# Shaping a minibinder for a phosphopantetheine-binding protein

The target is a phosphopantetheine-binding protein from Symbiobacterium, or possibly one domain of it.

Target sequence: MNLKYEALKVIREQVGDRGIGLTTTVAALTEKYETSIEQLVEALESEFGVELSEELVVDAETVGDLCALVARADE

The starting binder, a 71-residue minibinder: QTAEEVVEELTRGAQRNKLRFLGLTEAEVSPGDEARWLKKFRRVARRIVRRRLLRAGYSGPILESLAKEAQ

Predicted structure:
């Protein structure tokens, strides 16, 4: 089971763009869509039952970084 | 919708998603594992709800109750 990939699916559904990849930057994502980083984090927390540290979220540069935080928090 | 109702929704949602990710039904999970997962998910859900209320400017007894139950 690869929770990182499951988190990517949640982000893709949230913004409505299946072209989002792990290397897509969070800044590019939030600039292109009317989705905030806070809304993405809330969606991930709700879906996986995890709490994501704001300190680690601020340091996440890419979608892949966010997805890795979800996988680590689920451990 | 009350804070406790939100906590329970988050807890049940996380449990369902955990089973889906593992490819299991509720019948296939030992009662001990299920109890451990629900306890964790409920604790995390209380923390999430408390943080969201603080961010929204709430204060008072509801936050104190959630903090005690999140320990």
């Amino acid at each position: 089971m690869n929770l990182k990939y499951e988190a990517l699916k949640v982000i893709r559904e949230q913004v409505g763009d299946r072209g989002i990849g792990l290397t897509t930057t969070v800044a590019a994502l939030t600039e292109k869509y009317e989705t905030s980083i806070e809304q993405l984090v809330e969606a991930l927390e709700s879906e996986f039952g995890v709490e994501l540290s704001e300190e680690l979220v601020v340091d996440a540069e890419t979608v892949g970084d966010l997805c890795a935080l979800v996988a680590r928090a689920d451990e | 919708q009350t804070a406790e109702e939100v906590v329970e929704e988050l807890t049940r949602g996380a449990q369902r998603n955990k089973l889906r990710f593992l490819g299991l039904t509720e019948a296939e999970v030992s009662p001990g594992d299920e109890a451990r997962w629900l306890k964790k998910f409920r604790r995390v859900a209380r923390r999430i709800v408390r943080r969201r209320l603080l961010r929204a400017g709430y204060s008072g007894p509801i936050l104190e109750s959630l903090a005690k139950e999140a320990q």

The site on the target includes an acidic helical stretch (E42, E45, S46, E47, F48), the following loop (G49 to L52), and residues near both chain ends (M1, L3, E6, A73, D74). The binder faces it with helices 1 and 2.

Every structure and binding effect described here is computed, not measured. Each round alters the parent, meaning the best design so far, and substitution positions always refer to the binder.

## Along binder helix 1

Q: In round 1, what does E to A at position 4 do?

A: Predicted affinity is about unchanged, and the parent stays. Neither side chain makes steady contact with the target, which probably explains the indifference.

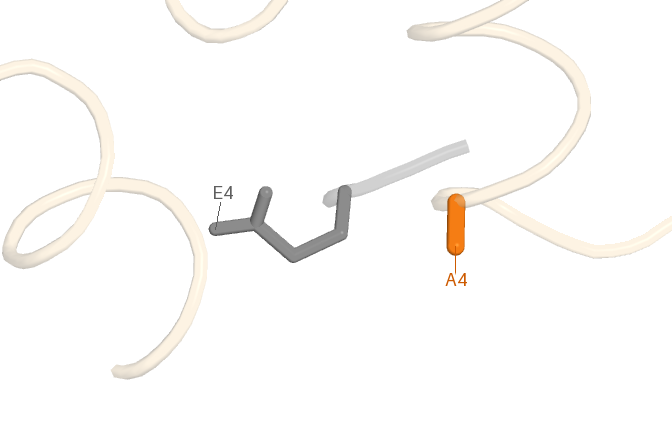
E to A at position 4, with the old side chain gray and the new one orange; target residues, blue in close-ups, are too distant to be drawn. In every panel, a dashed line is a polar contact in that particular model; the text goes by what most predictions agree on, which may be fewer bonds.

Q: Round 2 tries N to D at position 17. How does it fare?

A: The modelled interface deteriorates, so N17 is retained. The asparagine hydrogen-bonds to target E47, including its backbone, whereas the aspartate variant cannot be placed reliably. Aspartate lacks the amide's hydrogen-bond donor, and its charge would plausibly repel E47.

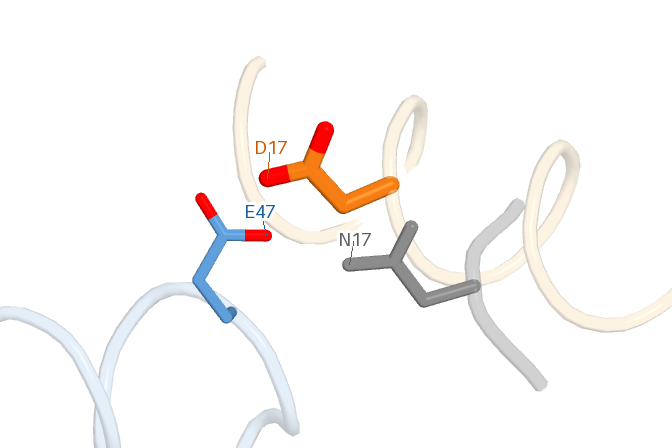
N to D at position 17, with target E47.

Q: What follows from L to Y at position 22 in round 3?

A: Predicted affinity rises sharply, and this variant becomes the parent. Tyrosine preserves leucine's contact with target M1 and adds a hydrogen bond to target D74, so a ring with a polar tip seems to suit this spot. Elsewhere, binder I48 gains packing and binder R52 a salt bridge with target E42, while binder F21 loses contact with M1.

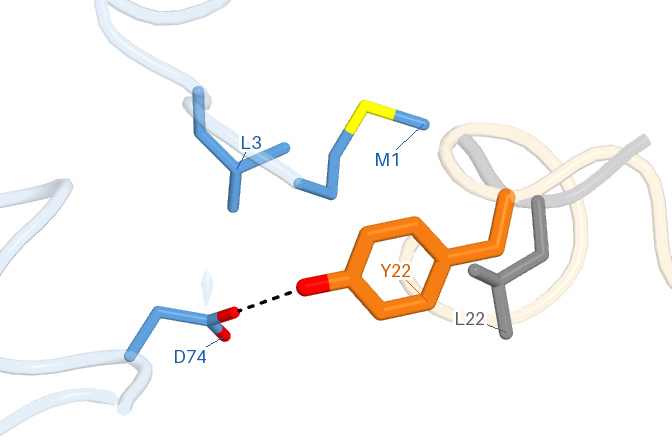
L to Y at position 22, with target M1, L3 and D74.

## Around the target's loop and C-terminal end

Q: Round 4 makes the substitution K to N at position 40, in helix 2. What happens?

A: It is predicted to diminish binding and is dropped. In the parent, lysine hydrogen-bonds to the backbone of target A73. Asparagine, probably too short to reach it, only grazes target G49. A new contact between binder R55 and target E38 does not make up the difference.

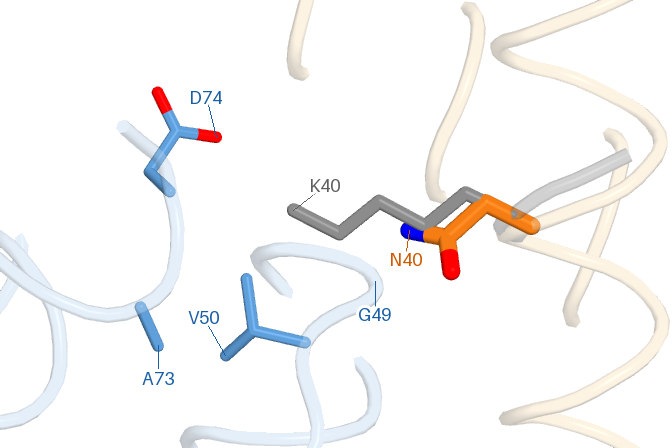
K to N at position 40, with target G49, V50, A73 and D74.

Q: What if round 5 combines N to D at position 17 with F to L at position 21?

A: The result is a large predicted loss, and the parent stands. Binder N17 bonds to target E47, and F21, also in helix 1, rests against target L3, E6 and F48. With both replaced, no dependable complex emerges. D17 alone is less damaging in the earlier parent, which suggests that L21 adds to the harm.

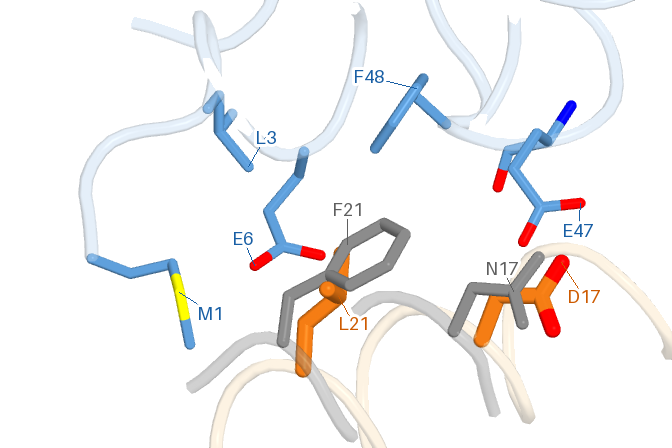
N to D at position 17 and F to L at position 21, with target M1, L3, E6, E47 and F48.

Q: Round 6 pairs N to E at position 17 with K to R at position 40. What is the outcome?

A: Predicted affinity falls steeply, and neither is kept. The original residues hydrogen-bond to target E47 and A73 respectively, but the variant's placement is uncertain. Another acid facing E47 is a reasonable suspect, although the arginine's effect cannot be separated.

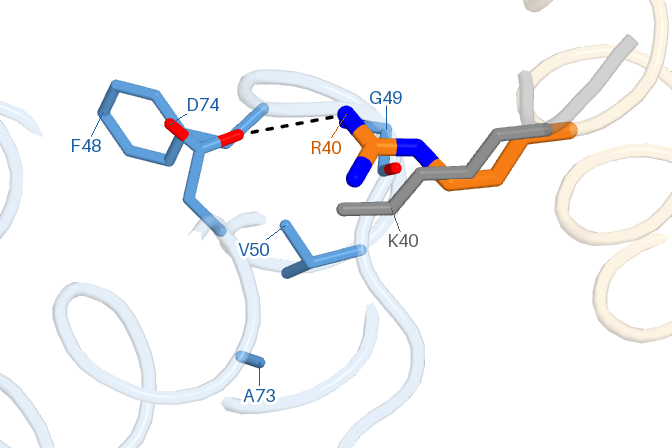
K to R at position 40, with target F48, G49, V50, A73 and D74.

Q: How does V to L at position 44 perform in round 7?

A: It is far inferior by the score, so valine stays. This helix 2 residue nestles against target G49 and V50, and with leucine the binder has no convincing placement. Glycine lets a helix approach closely, perhaps leaving no room for a longer side chain.

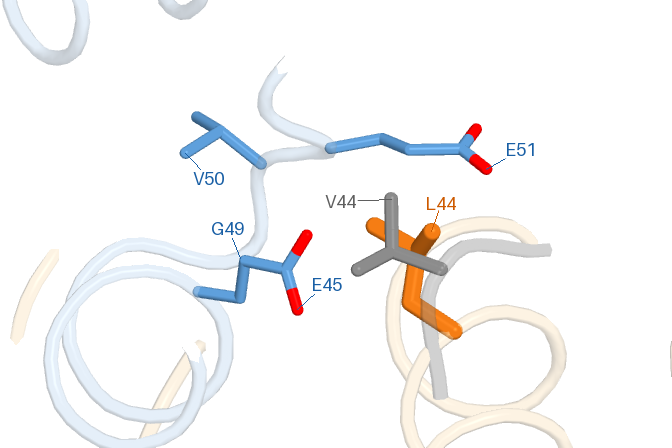
V to L at position 44, with target E45, G49, V50 and E51.

Q: In round 8, what comes of K to F at position 18?

A: The modelled interface deteriorates badly, and the substitution is discarded. From helix 1, lysine forms a salt bridge with target D74. Phenylalanine offers that acid no charge to pair with, which may be why the binding arrangement becomes unclear.

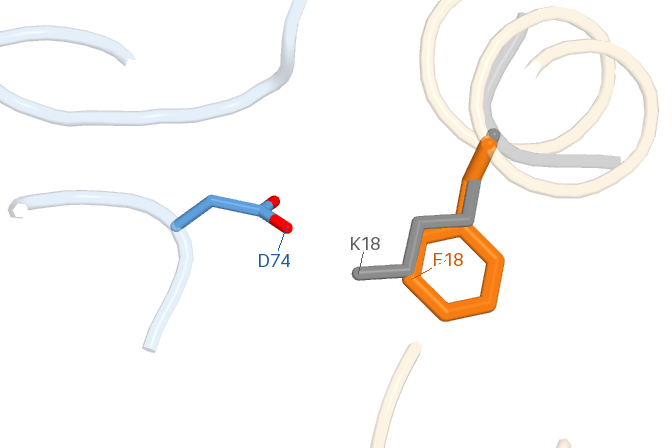
K to F at position 18, with target D74.

Q: Round 9 tests V to Y at position 44. What results?

A: A large predicted loss leaves the parent in place. Valine's fit against target G49 and V50 gives way to an unreliable model. Both leucine and tyrosine fare poorly, supporting the inference that space here is tight.

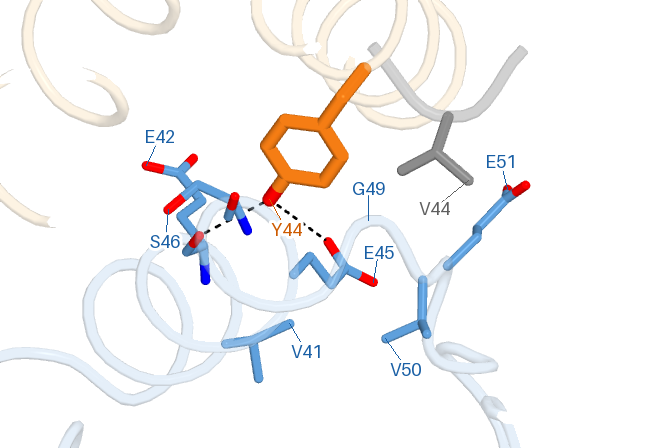
V to Y at position 44, with target V41, E42, E45, S46 and G49 to E51.

## Beside target E45 and S46

Q: What is the effect of R to E at position 51 in round 10?

A: Predicted affinity falls a long way, so R51 remains. This helix 2 arginine forms a salt bridge with target E45. Reversing the charge probably turns attraction into repulsion, and the variant finds no trustworthy position on the target.

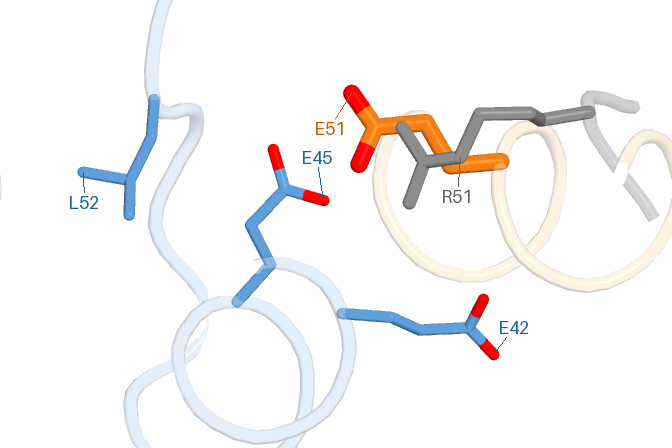
R to E at position 51, overlaid on the parent's pose, with target E42, E45 and L52.

Q: Round 11 introduces L to F at position 10, in helix 1. How does it compare?

A: It is predicted to diminish binding greatly and is not adopted. Leucine only brushes target S46, while phenylalanine lies against E45, S46 and G49, and binder R20 gains a salt bridge to target E47. However, binder V44 loses target G49, and binder I48 loses target E42 and S46. The ring may win its contacts by crowding out helix 2.

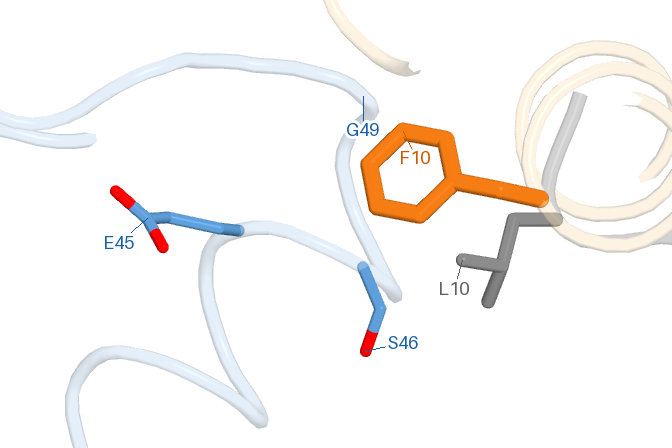
L to F at position 10, with target E45, S46 and G49.

## The patch around target F48

Q: In round 12, what does F to L at position 21 do alone?

A: The variant is inferior by the score, and the parent holds. Leucine still meets target E6 and F48 but exchanges L3 for M1, and binder N17 loses a hydrogen bond to target E47. The smaller side chain may fill the patch less well and unsettle its neighbour.

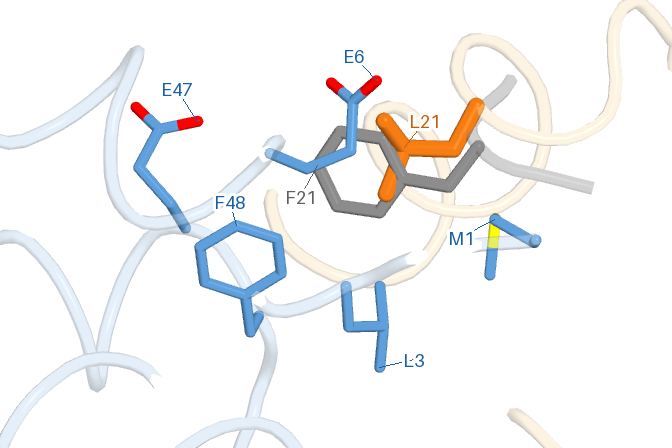
F to L at position 21, with target M1, L3, E6, E47 and F48.

Q: What about F to K at position 21 in round 13?

A: Predicted affinity falls sharply, and lysine is rejected. The complex is too uncertain for contacts to be read. Despite the nearby acids, a slender, flexible chain may be a poor replacement for the flat ring against target L3, E6 and F48.

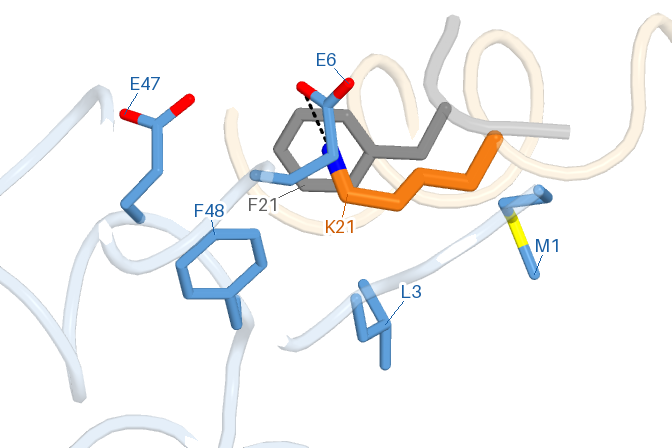
F to K at position 21, with target M1, L3, E6, E47 and F48.

Q: Round 14 joins L to V at position 10 with K to Q at position 18. What happens?

A: The modelled interface deteriorates severely, and both are dropped. The parent's L10 lightly touches target S46 and its K18 pairs with target D74, while the variant has no clear binding mode. Losing the charge could matter, but neither substitution is tested alone.

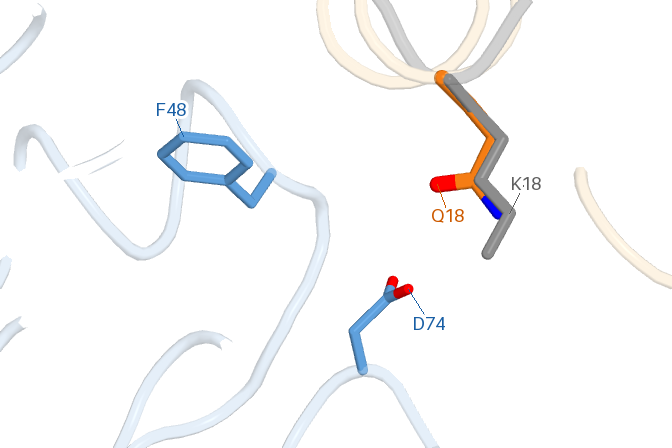
K to Q at position 18, with target F48 and D74.

Q: How do F to I at position 21 and R to S at position 52 fare in round 15?

A: Together they bring a heavy predicted loss, so the parent is unchanged. They remove the ring against target L3, E6 and F48 along with a helix 2 salt bridge to target E42, and no credible placement remains. Either or both could be responsible.

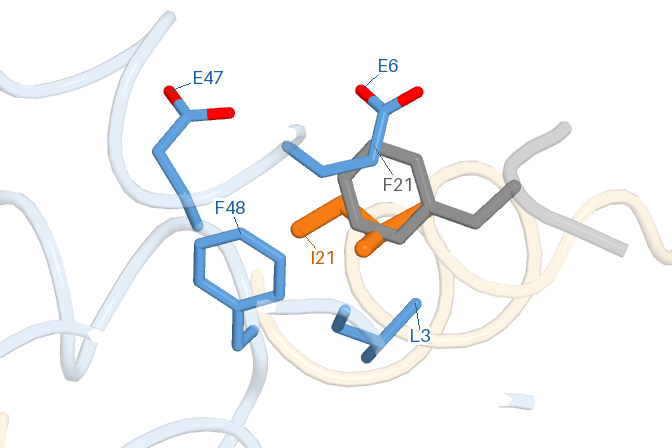
F to I at position 21, overlaid on the parent's pose, with target L3, E6, E47 and F48.

Q: Round 16 tries F to R at position 21. What is the result?

A: It is predicted to boost binding, giving a new parent. Arginine keeps contact with target E6 and F48, trades L3 for M1, and forms a salt bridge with E47. Binder N17 gains packing and binder R20 a salt bridge with E47 too, although binder K18 and Y22 lose their bonds to target D74. Arginine's flat guanidinium group may combine ring-like packing with positive charge, as neither leucine nor lysine can.

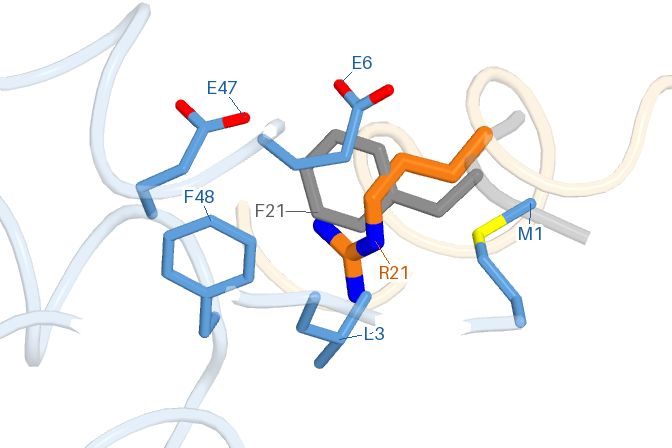
F to R at position 21, with target M1, L3, E6, E47 and F48.

## Along binder helix 2

Q: In round 17, what do R to Y at position 46 and R to Y at position 50 do?

A: The modelled interface improves, and both are carried forward. Neither position steadily touches the target before or after, so direct contacts do not explain the gain. Nearby, binder R47 gains a salt bridge to target E45 and a hydrogen bond to the backbone of target L52, while binder R21 loses its packing against target E6. The effect may be indirect, and neither tyrosine can be credited alone.

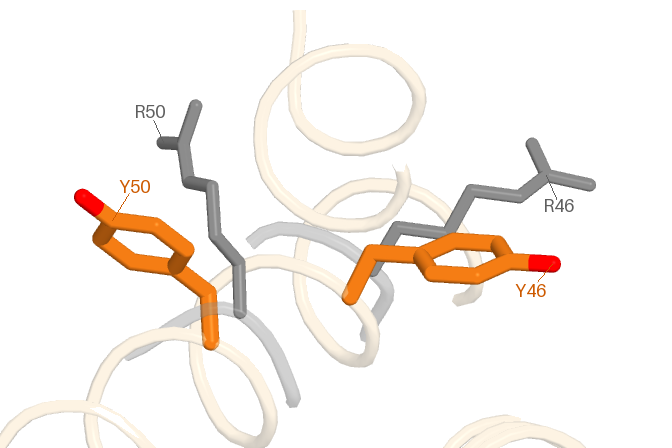
R to Y at positions 46 and 50, with no target residue near enough to be drawn.

## The whole interface

The best design comes from round 17 and is far superior to the start by the score, with a confidently modelled interface. It carries F to R at position 21, L to Y at position 22, and R to Y at positions 46 and 50.

Final sequence: QTAEEVVEELTRGAQRNKLRRYGLTEAEVSPGDEARWLKKFRRVAYRIVYRRLLRAGYSGPILESLAKEAQ

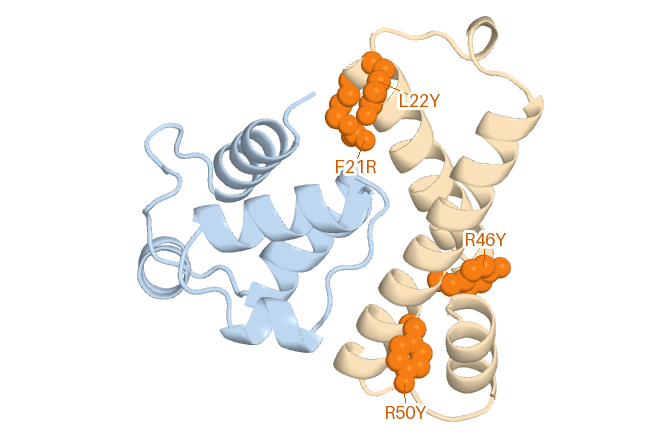
The final complex, with the target pale blue, the binder pale orange and side chains that differ from the start as orange spheres.

On binder helix 1, the predictions favor asparagine at 17 to hydrogen-bond with target E47, arginine at 21 against target M1 and F48, and tyrosine at 22 against M1. Lysine at 18 is preferred to the replacements tried, although its salt bridge is absent from the final model.

On helix 2, they favor a long lysine at 40 and a compact valine at 44 beside the target's loop, with F41 and I48 supplying further packing. Binder R47, R51, R52 and R55 provide positive partners for target E42, E45 and E51. Tyrosines at 46 and 50 are favored as a pair, without steady target contact.

The predictions argue against acids at 17 or 51, larger side chains at 44, phenylalanine at 10 or 18, and leucine or lysine at 21. Overall, they favor positive charge facing this target's acids, on side chains shaped to preserve the close fit along its loop.